# Changes to a nanobody against a DUF6194 domain-containing protein

The starting design is a nanobody that sits against a DUF6194 domain-containing protein, using all three CDR loops and part of its framework. Nothing here has been measured: the structures and all effects on binding are a model's predictions.

Target sequence: MNSADFETFVMALPNVQCVKNFGYSLFFVGDDHRLPFVSIAHSDNDFDNVSNLDREGVFRLNIGVSKATFNDLNSCLPDGEIDFSMVNVFLPHPHYASQHFVCILNPDGDHVVRTKQLIKEAHAIAESIHQRKKDRR

Starting nanobody: QVQLVESGGGLVQPGGSLRLSCAASGFTFSEYYMNWYRQVPGQGLEWVTSISLDRITNYADSVKGRFTVSRDNPKSTVSLQMNSLKPEDTGVYYCMAETFGEGNIEHWGQGTQVTVSS

A model of the two together, with the target as the first chain:
């Protein structure tokens, strides 16, 4: 799947809006554009340049998952410095790991199915946040 | 102890400008999404703007082009530049720090009054 295919998949989930800004496609539940649950980085920028995204057809999916899922995905990571330019590997997000965001460049093979599962999980988390905020309004 | 302290509110004429500041302490500021909300008289709490950990900004339609949010992570501050102020912008402005995730964390300031007198 290319980046457009993943954008289509995310937009098919309930109550999703996309905002394109700073070289990202940002996905939100509803019209309160505070907390993207998924984003797609299409190019490097001054703050976010560790993944070498200026390669042809390369993109990074960033996905906000549960703490349990974050820890499970990262349980087998090697010690030492992470290479955030690797494709088709689940990694902790270089800047949003404290928010339990994971990332993957150009998911392929079995990782496409896993990526879709993680996106649905992120959407469910965002829906619960959205409902709590809406109930406060 | 977590603390958010807003400042810079006051009385201003329509068309004027104000700059709000929010000083944060007691948490790792650079790891939080920062927001401005306002309480307009006779209305509920309204989201105004957000700025992400990596300075991606979003604005409510009612303030786009007039307000600019920024953050200074070394100083643990978020700022709101408000230009071309209208009487409809009158309210108490709150900064809010939050995280993404199950049972997301929210920290709220006590607010600063902005009055735009016509």
């Amino acid at each position: 799947m290319n980046s457009a295919d993943f954008e289509t998949f995310v937009m098919a989930l309930p109550n999703v809006q996309c905002v394109k800004n700073f070289g990202y496609s940002l996905f939100f539940v509803g019209d309160d554009h505070r907390l993207p649950f998924v984003s797609i980085a299409h190019s490097d920028n001054d703050f976010d340049n560790v993944s070498n995204l200026d390669r042809e057809g390369v993109f990074r999916l960033n996905i906000g998952v549960s703490k349990a899922t974050f820890n499970d995905l990262n349980s087998c990571l090697p010690d030492g410095e992470i290479d955030f330019s690797m494709v088709n590997v689940f990694l902790p997000h270089p800047h949003y790991a404290s928010q339990h965001f994971v990332c993957i460049l150009n998911p392929d093979g079995d990782h496409v199915v896993r990526t879709k599962q993680l996106i649905k999980e992120a959407h469910a988390i965002a829906e619960s946040i959205h409902q709590r905020k809406k109930d406060r309004r | 102890q977590v603390q958010l302290v807003e400042s810079g509110g006051g009385l201003v004429q329509p068309g004027g400008s104000l700059r709000l500041s929010c000083a944060a302490s007691g948490f790792t500021f650079s790891e939080y999404y920062m927001n401005w909300y306002r309480q307009v008289p006779g209305q509920g709490l309204e989201w105004v703007t957000s700025i992400s950990l990596d300075r991606i900004t979003n604005y409510a339609d009612s303030v786009k082009g007039r307000f600019t949010v920024s953050r200074d992570n070394p100083k643990s501050t978020v700022s709101l530049q408000m230009n071309s102020l209208k009487p409809e912008d009158t309210g108490v402005y709150y900064c809010m720090a939050e995280t993404f995730g199950e049972g997301n964390i929210e920290h709220w300031g006590q607010g600063t009054q902005v009055t735009v007198s016509s």

Numbering runs sequentially along each chain, without an antibody scheme. CDR1 lies near target Leu35 and Gln99, CDR2 reaches from target Asn21 to Tyr96, and the framework meets target His33 and Arg34. CDR3 runs along the target's helical stretch from Ile125 to Arg136.

Each candidate alters the nanobody of the incumbent, the best design so far, and is compared with it.

## Lysine in place of Asp54

In CDR2, Asp54 rests against and hydrogen-bonds to target Tyr96, close to the like charge of target Asp48. The candidate is predicted to bind better and becomes the incumbent. Lys54 lacks that hydrogen bond but lies against target His95 and Tyr96. Relief of charge repulsion probably outweighs the lost bond.

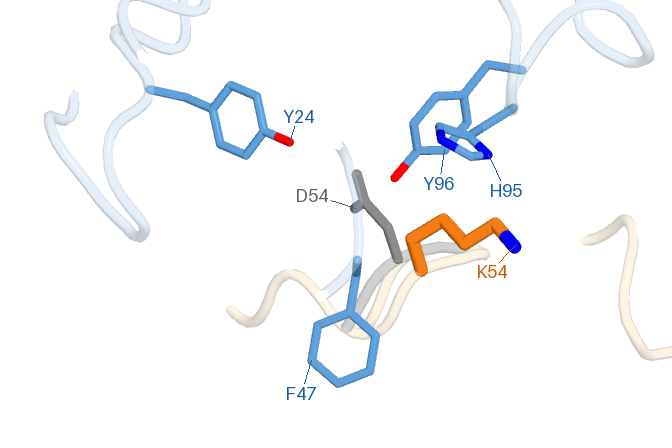
Lysine (orange) in place of Asp54 (gray), with target Phe47, His95 and Tyr96 (blue). Dashes in these pictures mark polar contacts in a single prediction; the discussion ignores those that don't recur across predictions.

## Asparagine in place of Lys54, leucine in place of Asn58, aspartate in place of Glu106

Lys54 touches target His95 and Tyr96, Asn58 in CDR2 hydrogen-bonds to the target's His33 backbone, and Glu106 in CDR3 forms salt bridges with target Arg132 and Arg136. The predicted effect is positive, and all three changes carry forward.

Asn54 adds a hydrogen bond to the target's Phe47 backbone, Leu58 meets target Leu26 and Phe28, and Asp106 pairs with target Lys133 and Arg136. The new bond and the covering of hydrophobic strand residues may both help, but their contributions cannot be separated.

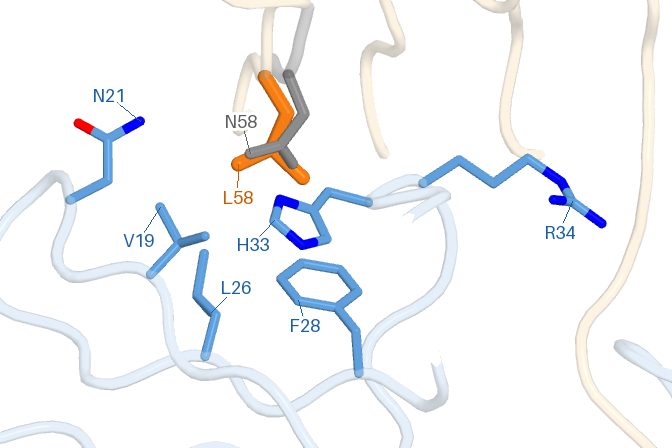
Leucine in place of Asn58, with target Leu26, Phe28 and His33.

## Glutamate in place of Tyr33

Tyr33 in CDR1 lies against target Leu35 and Gln99. This change is expected to reduce affinity sharply and is dropped. No reliable binding arrangement emerges, plausibly because a charged group replaces a broad ring beside a hydrophobic leucine.

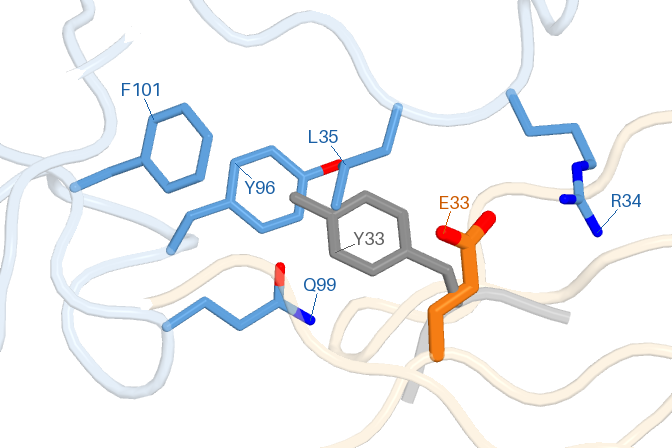
Glutamate in place of Tyr33, with target Leu35, Tyr96 and Gln99.

## Methionine in place of Tyr33, glutamine in place of Asp106

Tyr33 covers target Leu35 and Gln99, while Asp106 pairs with target Lys133 and Arg136. The candidate is predicted to bind much worse, so the incumbent stands. Its placement is uncertain. Flexible methionine may substitute poorly for a ring, and neutral glutamine cannot form salt bridges; either could be responsible.

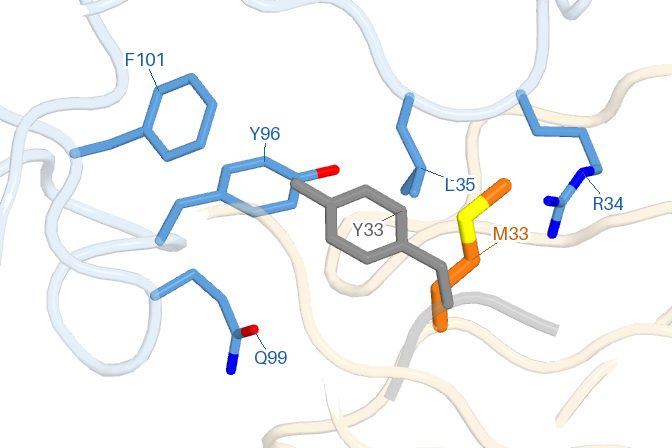
Methionine in place of Tyr33, with target Leu35, Tyr96 and Gln99.

## Lysine in place of both Leu58 and Asp106

Leu58 contacts target Leu26 and Phe28, and Asp106 faces target Lys133 and Arg136. The predicted effect is strongly negative, and neither change is kept. There is no trustworthy complex to inspect, but one lysine would bring charge to a hydrophobic patch, and the other would probably repel its basic neighbours.

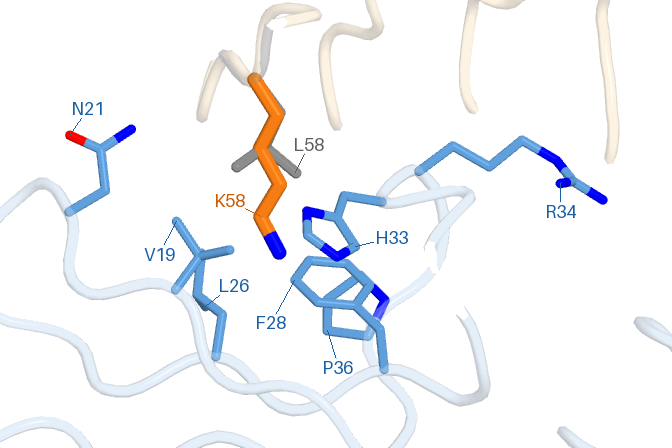
Lysine in place of Leu58, overlaid on the earlier design's pose, with target Leu26 and Phe28.

## Tyrosine in place of Ser52, serine in place of Thr57, glutamate in place of Asp106

In CDR2, Ser52 hydrogen-bonds to target Tyr96, and the Thr57 backbone to target Asn21. Asp106 bridges to target Lys133 and Arg136. This candidate is predicted to bind worse and is set aside.

Ser57 and Glu106 preserve their predecessors' interactions. Tyr52 instead meets target Leu26 and Pro36, and nearby Asn54 loses its bond to target Phe47. The bulky ring may displace the loop, though its effect is not isolated.

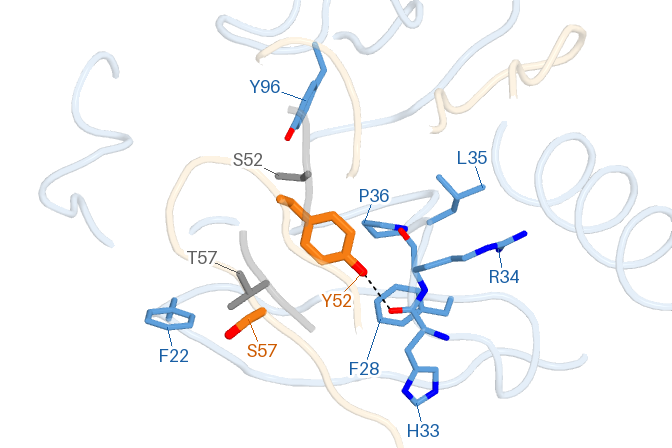
Tyrosine in place of Ser52 and serine in place of Thr57, with target Phe22, Pro36 and Tyr96.

## Arginine in place of Tyr33

The incumbent's Tyr33 rests on target Leu35 and Gln99. A large loss of affinity is expected, and tyrosine stays. The model cannot settle on a complex. Since glutamate fares similarly, the likely problem is losing an uncharged ring, whichever charge replaces it.

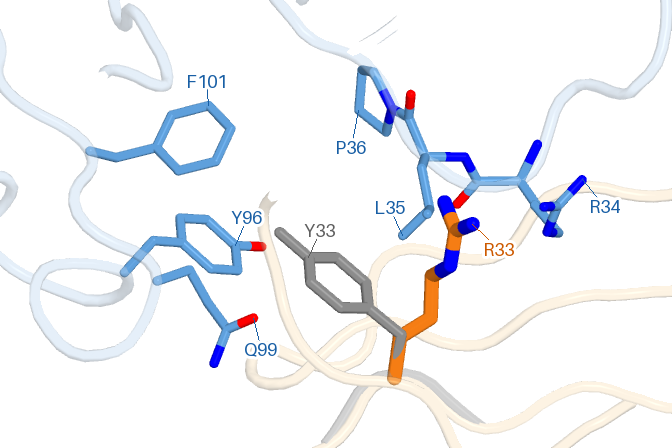
Arginine in place of Tyr33, overlaid on the earlier design's pose, with target Arg34, Leu35 and Gln99.

## Glutamate in place of Asn54, serine in place of Gly101, aspartate in place of Glu102

Asn54 bonds to the target's Phe47 backbone. In CDR3, Gly101 grazes target Ile125, Ile129 and Arg132, and Glu102 touches target Ser66. Together the changes are expected to reduce affinity greatly, and none is retained.

Glu54 still touches target His95 and Tyr96 but loses the backbone bond. Ser101 hydrogen-bonds to target His100, while Asp102 only brushes target Lys67. Returning an acid to the vicinity of target Asp48 may contribute, as may losing glycine's flexibility.

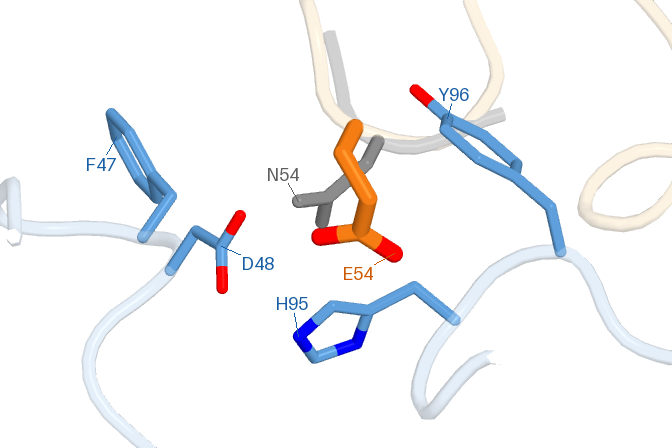
Glutamate in place of Asn54, with target Phe47, Asp48, His95 and Tyr96.

## Isoleucine in place of Leu53

Leu53 in CDR2 sits against target Tyr96 and Gln99. The candidate is predicted to bind far worse, so leucine remains. Ile53 keeps only the Tyr96 contact, and binder Glu31 and Ser52 lose packing against target Ser98 and Tyr96 respectively. Branching nearer the backbone probably upsets a close fit, even with hydrophobicity conserved.

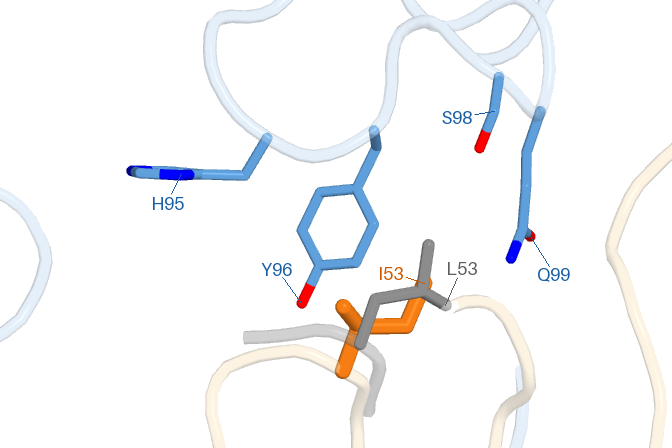
Isoleucine in place of Leu53, with target Tyr96, Ser98 and Gln99.

## Glutamine in place of Glu98, histidine in place of Asn104

In CDR3, Glu98 forms salt bridges with target Arg34 and Lys133, while Asn104 touches target Ile129 and hydrogen-bonds to the same lysine. The predicted effect is heavily negative, and the incumbent holds. No dependable arrangement results. Neutralizing an acid between basic residues is a plausible cause, although histidine may also fit poorly.

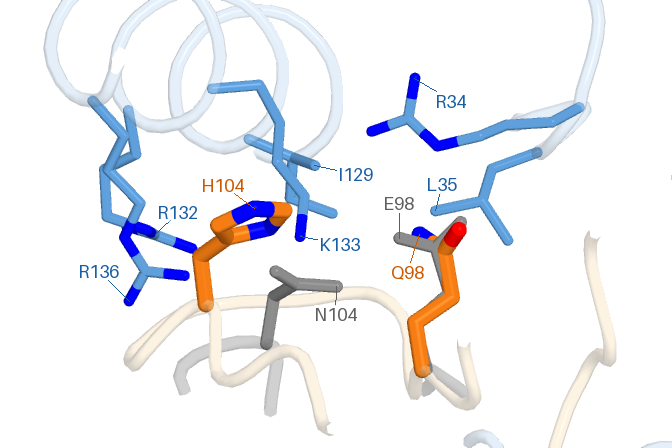
Glutamine in place of Glu98 and histidine in place of Asn104, overlaid on the earlier design's pose, with target Arg34, Ile129 and Lys133.

## Lysine in place of Ser52

Ser52 nestles against target Tyr96 and hydrogen-bonds to it. Lysine is expected to reduce affinity severely and is not adopted. The nanobody's position becomes uncertain. Taken with the earlier tyrosine candidate, this suggests there is little room for a large side chain.

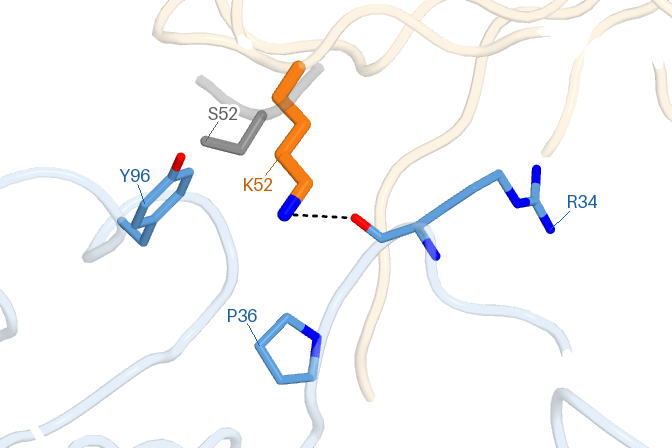
Lysine in place of Ser52, with target Arg34, Pro36 and Tyr96.

## Threonine in place of Ser50, aspartate in place of Gly103

Ser50 in CDR2 touches target Arg34, whereas Gly103 in CDR3 has no persistent target contact. The pair is expected to enhance affinity, and this candidate becomes the incumbent.

Thr50 still touches target Arg34, and Asp103 finds no stable partner. Binder Tyr37 gains packing against that arginine as Glu98 loses it, and binder Glu102 gains a hydrogen bond to the target's Lys67 backbone. The altered residues' own contacts do not explain the gain, which may be indirect and could come from either change.

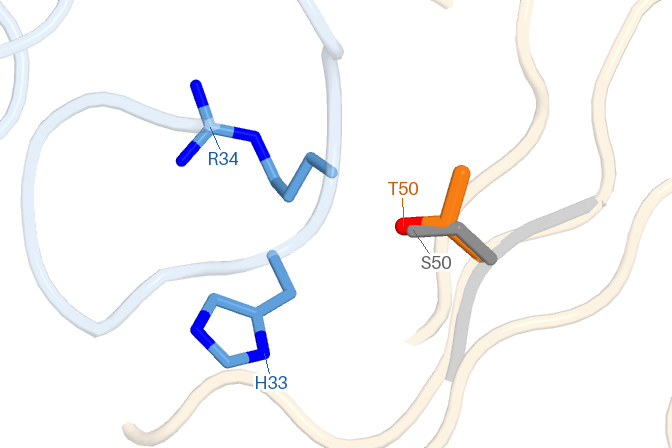
Threonine in place of Ser50, with target His33 and Arg34.

## Proline in place of Gly101, serine in place of Asp106

Gly101 skims the target helix around Ile129, and Asp106 pairs with target Lys133 and Arg136. Predicted to bind much worse, the candidate is discarded. Its contacts cannot be assigned reliably. Proline may restrict a backbone turn that glycine permits, while serine gives up charge pairing.

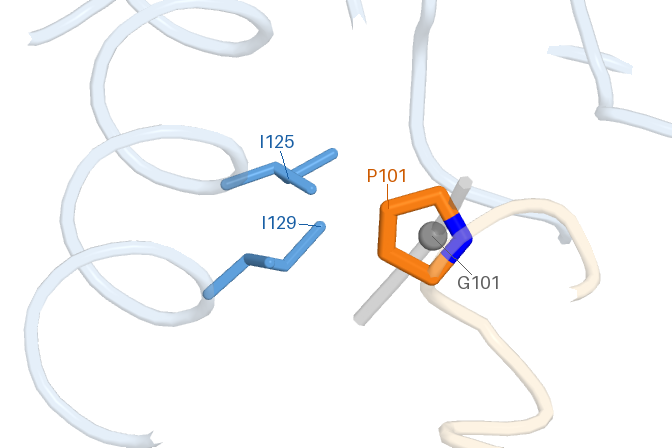
Proline in place of Gly101, overlaid on the earlier design's pose, with target Ile125 and Ile129.

## Arginine in place of Phe100

Phe100 in CDR3 occupies a hydrophobic site formed by target Phe37, Gly64, Phe101, Ile125 and Ile129. The predicted effect is negative, and phenylalanine stays. Arg100 adds hydrogen bonds to the backbones of target Val65 and Gln99 but loses target Phe37 and both isoleucines. The polar bonds apparently do not repay the lost hydrophobic contact.

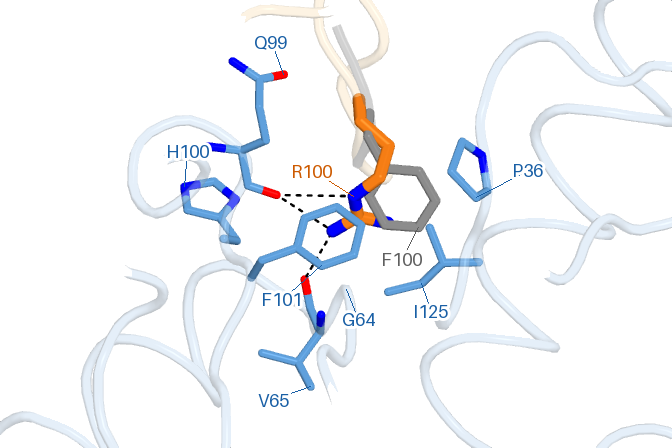
Arginine in place of Phe100, with target Gly64, Val65, Gln99 and Phe101.

## Tyrosine in place of Asn54, leucine in place of Glu98, threonine in place of Asp106

Asn54 bonds to the target's Phe47 backbone, Glu98 pairs with target Arg34 and Lys133, and Asp106 with target Lys133 and Arg136. Affinity is expected to fall steeply, leaving the incumbent unchanged. No convincing complex forms in the model. Removing both acids from this basic surface is a likely cause, though tyrosine's bulk could also matter.

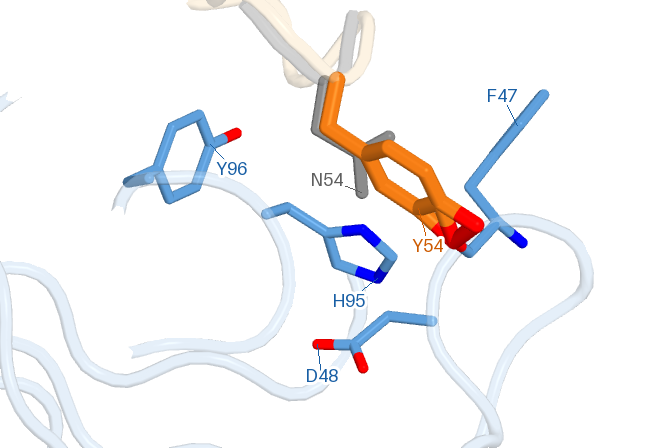
Tyrosine in place of Asn54, with target Phe47, Asp48, His95 and Tyr96.

## Aspartate in place of Glu31, histidine in place of both Thr99 and Phe100

Glu31 in CDR1 touches target Ser98, Thr99 in CDR3 lightly contacts target Leu35 and Gln99, and Phe100 fills the hydrophobic site. The candidate is predicted to bind far worse and is not carried forward.

Asp31 retains a backbone bond to target Gln99 but loses Ser98, and binder His99 remains peripheral. Binder His100 loses target Phe37, Ile125 and Ile129, as arginine does. Its smaller, more polar ring probably accounts for part of the decline.

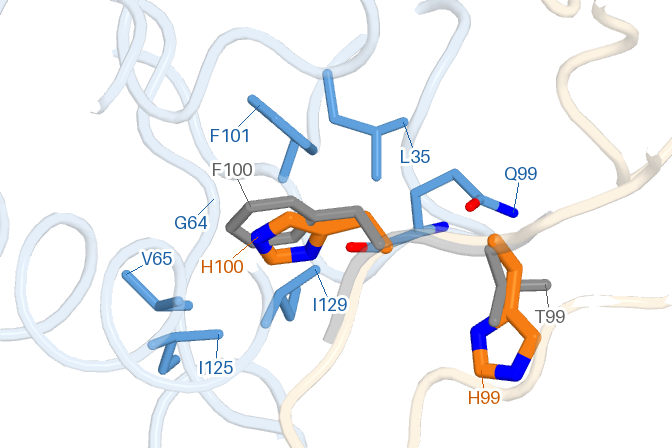
Histidine in place of both Thr99 and Phe100, with target Gln99, Phe101, Ile125 and Ile129.

## The resulting design

The best design overall carries Thr50, Asn54, Leu58, Asp103 and Asp106. It is predicted to bind far better than the start, with a confidently modelled interface.

Final nanobody: QVQLVESGGGLVQPGGSLRLSCAASGFTFSEYYMNWYRQVPGQGLEWVTTISLNRITLYADSVKGRFTVSRDNPKSTVSLQMNSLKPEDTGVYYCMAETFGEDNIDHWGQGTQVTVSS

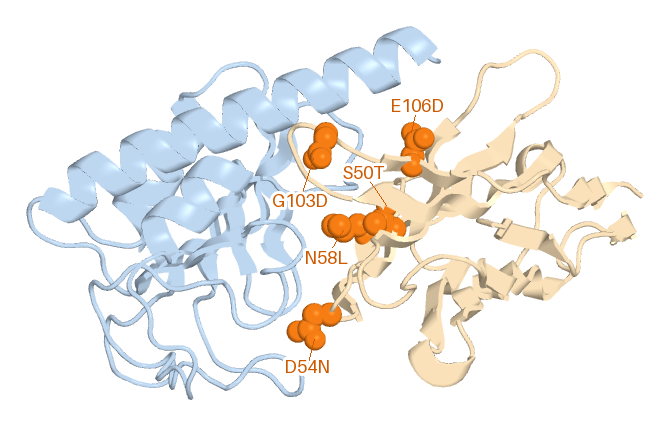
The whole final complex, with the target pale blue, the nanobody pale orange and side chains that differ from the start as orange spheres.

## What this target wants from a binder

The predictions favor aromatic side chains at binder positions 33 and 100: tyrosine against target Leu35 and Gln99, and phenylalanine in the hydrophobic site. Beside target Tyr96, they favor a small hydrogen-bonding residue at binder position 52 and leucine's particular shape at 53. Single changes support each of these preferences.

Evidence from combined changes is less direct. It favors acids at binder positions 98 and 106, facing target Arg34, Lys133 and Arg136, along with neutral, polar asparagine at 54 and hydrophobic leucine at 58. Binder Thr50 and Asp103 are favored as a pair, for unclear reasons.

On the binder, the predictions argue against charge at 33, polar replacements at 100, bulk at 52, isoleucine at 53, an acid at 54, and removal of the acids that meet the target's basic surface.